# Fitting a nanobody to the helices of a ferredoxin

The surface to be covered is a set of helices, with a loop at the end of the chain, on a ferredoxin from Rubinisphaera (possibly one domain of it). It mixes greasy side chains with acidic and basic ones. The binder is a 113-residue nanobody. Every structure and outcome here is computed, and none is measured.

Target: MNRYTRLIAASQHCAITCEGSLLHAVSLGDAETTRRLRECVDVCLLCSKALARQSPFSLEIGCMCARVCDWCAERCALFSNSHLHVCTSACRDCVREWQELANSREEITL

Starting binder: QVQLQESGGGLVQPGGSLRLSCAASGTTFSYFLNGWYRQAPGKERELVASILSPRIIKYAESVEGRFTISRDNVKNTLYLQMNSLKPEDTAMYYCRDIVSRSWGQGTQVTVSS

Numbering runs sequentially along each chain, with no antibody scheme. Each round makes several swaps in the parent sequence, the best design so far, so their effects are shared. CDR1, CDR2 and CDR3 are the binder's variable loops.

## Round 1: p.Ser30Asn, p.Ser50Gly, p.Ile56Phe

If these swaps were adopted, would they be worth keeping? No, predicted binding declines, and the parent sequence stays.

In CDR2, Ser50 hydrogen-bonds to the target's Asn103, and Ile56 rests against its Asp70, Val95 and Gln99. Glycine has no hydroxyl to offer, and phenylalanine may be too bulky. Ser30, in CDR1, has no steady contact to lose. The variant cannot be placed reliably, so its own contacts are unknown.

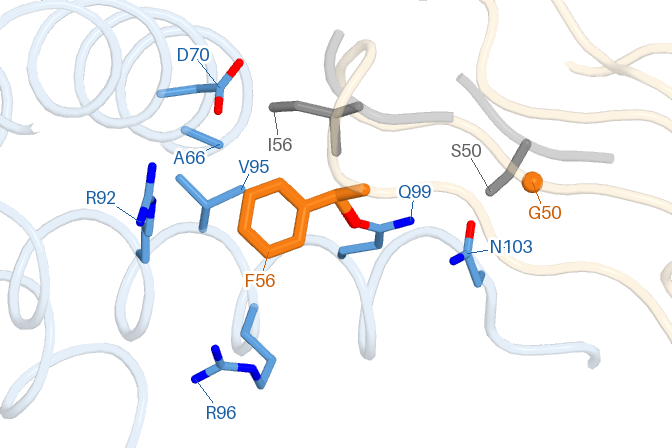
Close-up of p.Ile56Phe and p.Ser50Gly, with old side chains gray, new ones orange and target residues, including Val95, Gln99 and Asn103, blue. Only one of the repeated predictions is pictured each time, with dashes for its possible hydrogen bonds; the discussion ignores those that don't recur across predictions.

## Round 2: p.Leu52Gln, p.Arg55Ser, p.Val99Ile

What verdict would you give this trio? Unfavourable; modelled binding goes down.

The binder's Leu52 lies against the target's Trp98, Gln99 and Ala102, while Arg55 forms salt bridges with its Asp70 and Glu74. These CDR2 swaps give up both a greasy contact and a charge pairing, probably a larger matter than lengthening Val99, in CDR3 beside the target's Glu60. No dependable pose emerges.

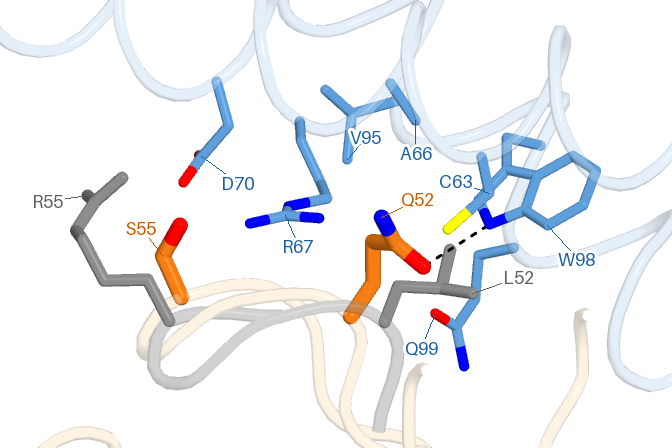
Close-up of p.Leu52Gln and p.Arg55Ser with the target's Asp70, Trp98 and Gln99.

## Round 3: p.Ser50His, p.Lys58Thr, p.Arg96Leu

Do these swaps reduce the binder's affinity? Yes, they are predicted to reduce it.

Arg96, in CDR3, hydrogen-bonds to the target's backbone at Ser104 and Glu106 and leans on Ile108. A leucine side chain cannot make such bonds. Histidine may also disturb Ser50's bond to the target's Asn103, which CDR2's Lys58 only grazes. The variant's position is uncertain.

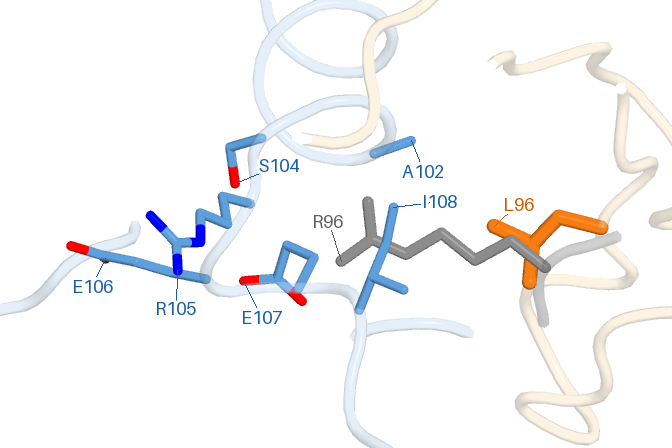
Close-up of p.Arg96Leu with the target's Ser104, Glu106 and Ile108.

## Round 4: p.Arg55His, p.Val99Glu, p.Arg101Ile

Suppose we can only afford variants that improve binding: does this one qualify? It doesn't; computed binding goes down.

Histidine is shorter than Arg55 and mostly neutral, a poor partner for the target's Asp70 and Glu74. Glutamate at 99 could repel the target's Glu60. CDR3 also loses Arg101, which touches the target's Leu59 and bonds to the backbone of its Ile108. Without a trustworthy pose, these explanations remain inferences.

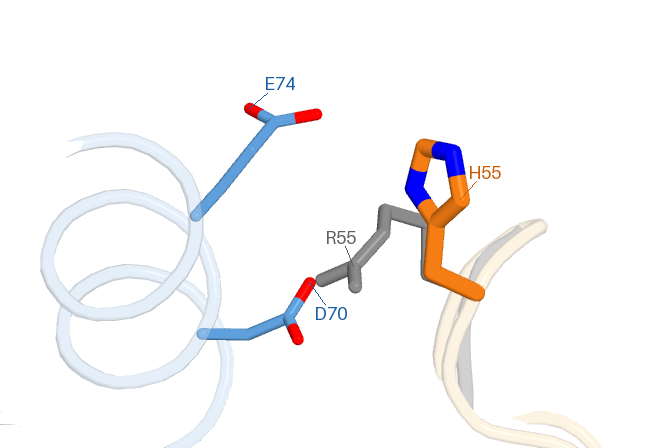
Close-up of p.Arg55His with the target's Asp70 and Glu74.

## Round 5: p.Ile56Met, p.Arg96Ile, p.Val99Trp

Would these swaps be worth adopting? No, binding is expected to decline.

Arg96 again gives way to a side chain that cannot hydrogen-bond. Methionine replaces the branched Ile56 with something more flexible beside the target's Val95, and tryptophan at 99 may crowd its Glu60. The prediction settles on no clear arrangement.

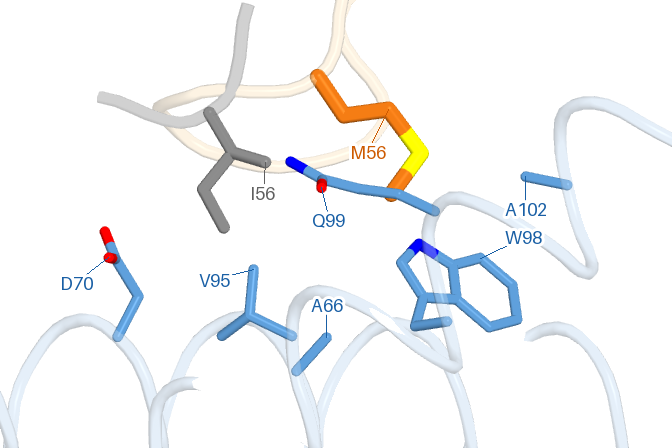
Close-up of p.Ile56Met with the target's Asp70, Val95 and Gln99.

## Round 6: p.Ser30Gly, p.Phe32Leu, p.Asn34Met

How would you judge these CDR1 swaps? Favourably; predicted binding rises greatly, and this becomes the parent sequence.

Phe32 touches the target's Cys63. Leu32 nestles against Glu60, Cys63 and Met64 and makes a backbone hydrogen bond with Arg67. Met34 gives up Asn34's bond to the backbone of the target's Ala102 and finds no steady partner, and position 30 has none before or after.

The whole binder shifts. Its Leu33 now meets the target's Trp98, and its Leu52 gains Cys63 and a backbone bond with Arg67. The framework loses the links from Tyr37, Glu44 and Leu47 to the target's Ala102, Arg105 and Asn103, respectively. The smaller leucine may let CDR1 seat better on the helix, though no swap is tested alone.

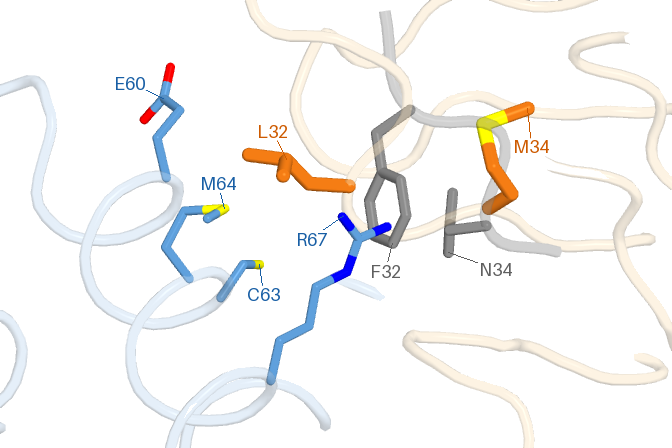
Close-up of p.Phe32Leu and p.Asn34Met, the old binder laid onto the new pose, with the target's Glu60, Cys63, Met64 and Arg67.

## Round 7: p.Leu32Phe, p.Leu52Met, p.Arg55Thr

Does this combination lower affinity? Yes, the predicted drop is large.

Phenylalanine returns to the spot Leu32 fills. Methionine reshapes the contact Leu52 now makes with the target's Cys63, Ala66, Arg67 and Trp98, and threonine cannot form Arg55's salt bridges. With no reliable pose, we cannot blame the reversal at 32 alone.

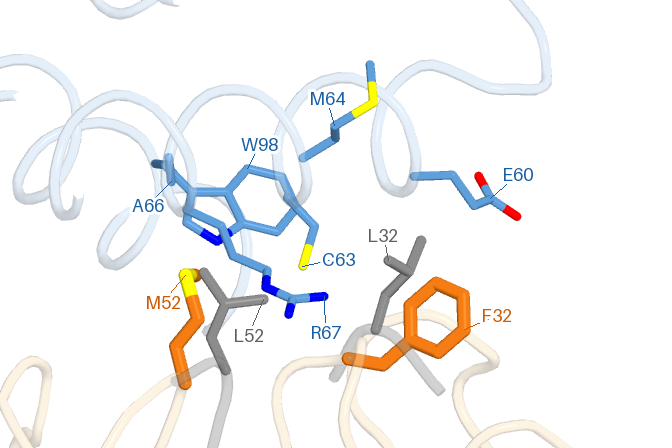
Close-up of p.Leu52Met and p.Leu32Phe with the target's Cys63, Met64, Arg67 and Trp98.

## Round 8: p.Tyr31Arg, p.Leu52Val, p.Ile98Val

On a budget reserved for better binders, does this variant qualify? It doesn't; modelled binding goes down.

The shorter Val52 keeps the target's Arg67 and Trp98 but loses Cys63, Ala66 and the backbone bond. In CDR3, Ile98 lies along the target's Arg105 and Glu106, with a backbone bond to Arg105, whereas Val98 only skims Leu59 and Ala102. Arg31 lacks even Tyr31's faint contact with the target's Arg67.

The pose shifts, bringing back some starting contacts, including the salt bridge from the binder's Glu44 to the target's Arg105. These apparently do not repay the lost packing.

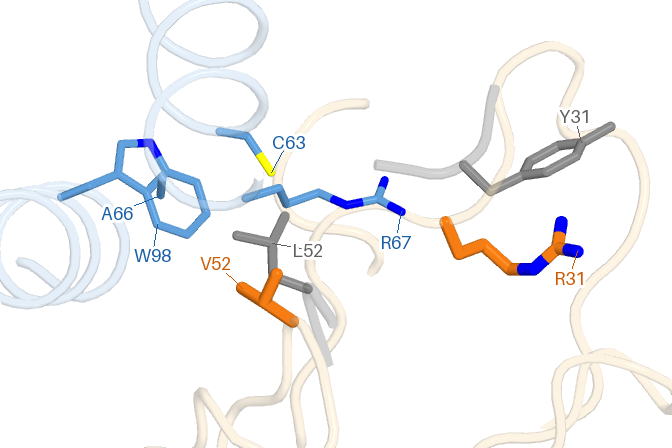
Close-up of p.Leu52Val and p.Tyr31Arg with the target's Cys63, Ala66, Arg67 and Trp98.

## Round 9: p.Leu52Tyr, p.Arg55Leu, p.Ile56Val

Would you keep these CDR2 swaps? No, predicted binding declines steeply.

Tyrosine may overfill Leu52's site, and leucine at 55 leaves the target's acids without their partner. Valine shortens Ile56, which now touches the target's Asp70, Val95, Trp98 and Gln99. The variant has no convincing placement.

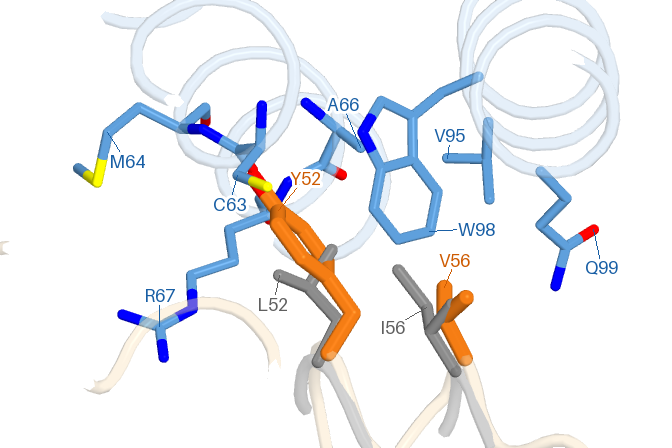
Close-up of p.Leu52Tyr and p.Ile56Val, laid onto the earlier design's pose, with the target's Ala66, Arg67, Val95 and Trp98.

## Round 10: p.Leu32Thr, p.Ser53Arg, p.Val99Gln

What is the verdict here? Unfavourable; computed binding falls a long way, and the pose becomes uncertain.

Polar side chains replace Leu32 and Val99, the latter now lying against the target's Leu59 and Glu60 with a backbone bond to Arg105. Both probably lose hydrophobic contact. In CDR2, Ser53 just brushes the target's Asp70, and an arginine there might pair with it, but no benefit shows in this company.

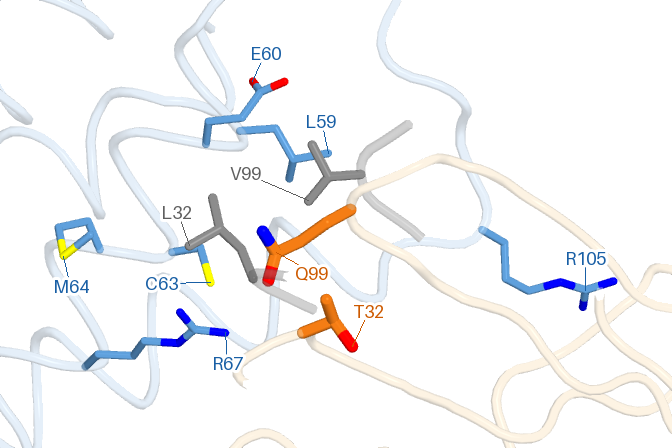
Close-up of p.Val99Gln and p.Leu32Thr with the target's Leu59, Glu60, Cys63 and Met64.

## Round 11: p.Tyr31Arg, p.Ser53Lys, p.Ile98Leu

Do these changes weaken the binder's hold? Yes, greatly, according to the prediction.

Arg31 and Lys53 add positive charge, possibly too near the target's Arg67. Leucine matches Ile98 in size but branches differently, which may spoil the fit along the target's Arg105 and Glu106. No firm pose is available to check either idea.

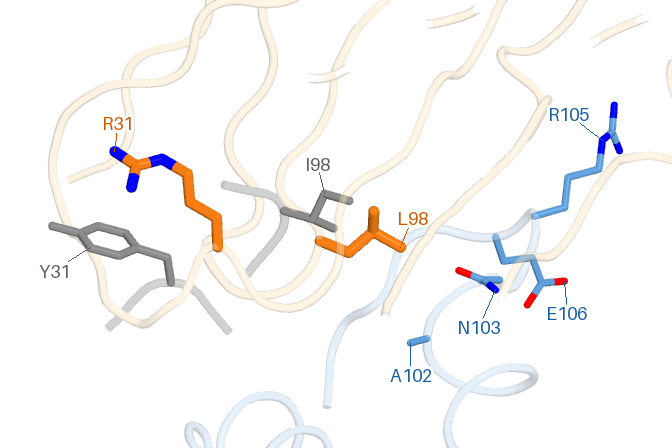
Close-up of p.Ile98Leu and p.Tyr31Arg with the target's Ala102, Arg105 and Glu106.

## Round 12: p.Leu32Phe, p.Leu52Phe, p.Arg55Glu

If only improvements earn a place, does this set earn one? It doesn't; expected binding drops sharply.

Both leucines flanking the target's Cys63 become bulkier rings, and Glu55 puts a negative charge where Arg55 pairs with Asp70 and Glu74. Crowding and repulsion are both plausible, though the binder cannot be located with confidence.

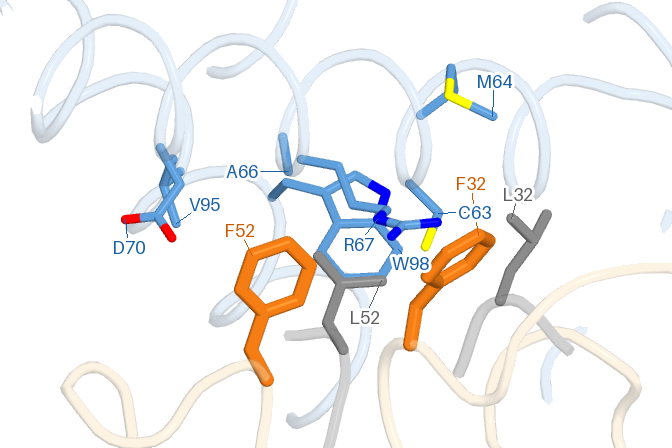
Close-up of p.Leu52Phe and p.Leu32Phe with the target's Cys63, Met64, Arg67 and Trp98.

## Round 13: p.Val99Ile, p.Ser100Asp, p.Arg101Tyr

Are these CDR3 swaps worth keeping? No, modelled binding is far weaker, with no settled pose.

The binder's Ser100 grazes the target's Arg105, and its Arg101 now sits against that like charge. Adding an acid and removing the arginine looks sensible, so the old contacts do not readily explain this result. Perhaps isoleucine is too large for Val99's place.

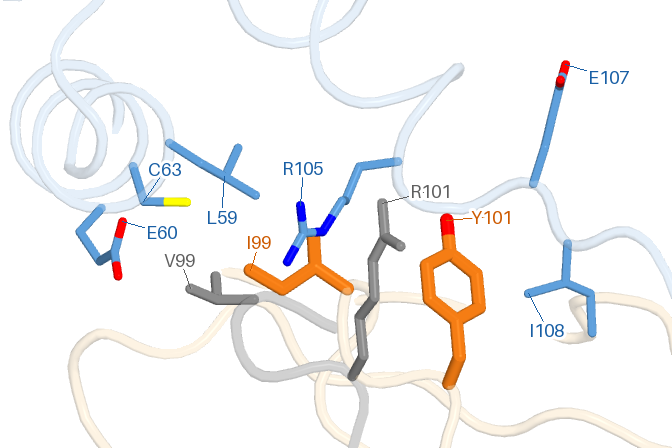
Close-up of p.Val99Ile and p.Arg101Tyr, laid onto the earlier design's pose, with the target's Leu59, Glu60 and Arg105.

## Round 14: p.Leu33Ile, p.Arg55Gln, p.Arg101Ser

How would you rate this trio? Unfavourably; predicted binding goes down a great deal.

Glutamine can hydrogen-bond but lacks Arg55's charge for the target's Asp70 and Glu74. Isoleucine alters the shape Leu33 presents to its Trp98. Any relief from removing the positive charge at 101 seems outweighed, and the binding mode is unresolved.

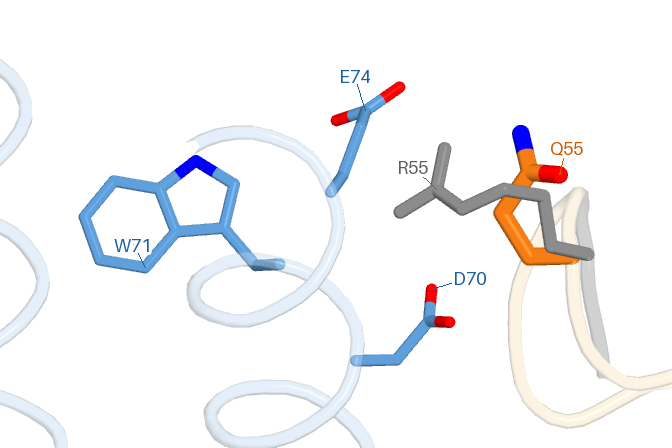
Close-up of p.Arg55Gln, laid onto the earlier design's pose, with the target's Asp70, Trp71 and Glu74.

## Round 15: p.Leu52Met, p.Val99Arg, p.Arg101Gly

Does affinity suffer with these swaps? Yes, the computed loss is large.

Methionine again displaces Leu52, and glycine at 101 may loosen CDR3. Arg99 could pair with the target's Glu60, but it replaces a compact residue whose backbone bonds to the target's Arg105, another positive charge. No reliable pose separates these effects.

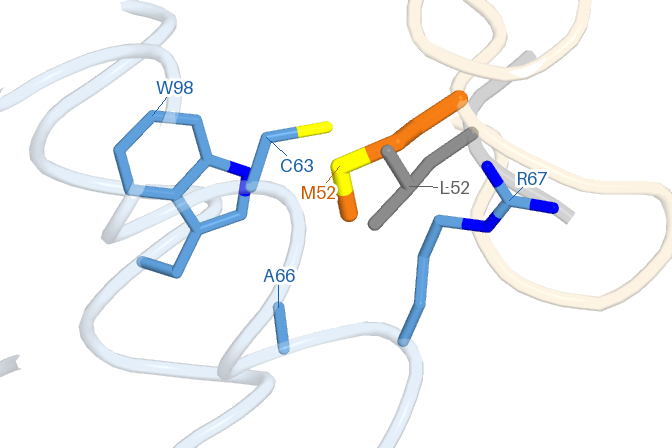
Close-up of p.Leu52Met with the target's Cys63, Ala66, Arg67 and Trp98.

## Round 16: p.Tyr31Trp, p.Ser100Glu, p.Arg101Asp

With funds only for stronger binders, does this variant qualify? It does; predicted binding rises greatly, and it becomes the parent sequence.

Where Tyr31 only brushes the target's Arg67, Trp31 makes a backbone hydrogen bond with it. Asp101 removes the like-charge encounter with the target's Arg105, touching that residue and Leu110 only lightly. Glu100 lands near the target's Glu60, an apparent liability.

Elsewhere, the binder's framework residues Tyr37 and Trp103 now meet the target's Thr109, and its Arg96 bonds to the backbone of Ile108. Charge relief may help this loop settle, but removing Arg101 was not enough in rounds 13 to 15, and the credit belongs to the whole set.

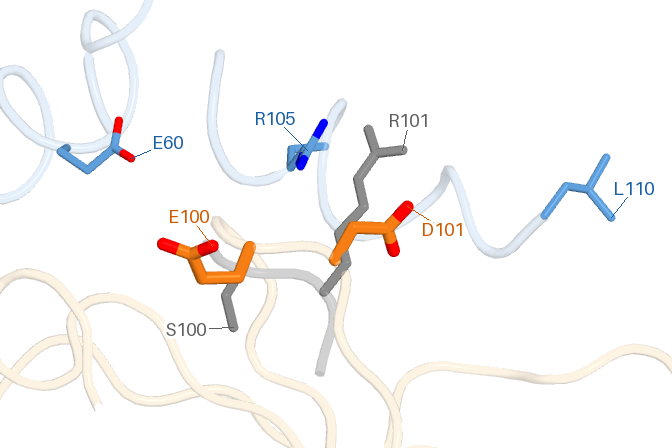
Close-up of p.Arg101Asp and p.Ser100Glu with the target's Glu60, Arg105 and Leu110.

## What this target wants

The best design carries p.Ser30Gly, p.Tyr31Trp, p.Phe32Leu, p.Asn34Met, p.Ser100Glu and p.Arg101Asp. It is predicted to bind far better than the start, with a confidently modelled interface.

Final binder: QVQLQESGGGLVQPGGSLRLSCAASGTTFGWLLMGWYRQAPGKERELVASILSPRIIKYAESVEGRFTISRDNVKNTLYLQMNSLKPEDTAMYYCRDIVEDSWGQGTQVTVSS

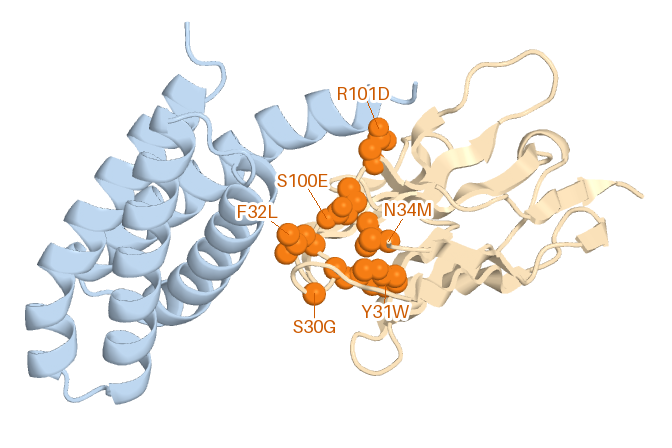
The whole final complex, with the target pale blue, the binder pale orange and side chains that differ from the start as orange spheres.

The predictions favor medium-sized hydrophobic side chains on the helices: the binder's Leu32 and Leu52 around the target's Cys63, and its Leu33, Leu52 and Ile56 against Trp98. They favor Arg55 facing the target's Asp70 and Glu74, since every variant lacking it fares worse, though always with other swaps present.

In CDR3, they favor Ile98 and Val99 along the target's Arg105 and Glu60, and Arg96 to reach the backbone of the terminal loop. Trp31 and acids at 100 and 101 are favored as a group.

The changes to avoid, on the same predicted evidence, are resizing or reshaping the leucines, neutralizing or reversing the charge at 55, replacing Val99 with larger residues and adding positive charge near the target's Arg67.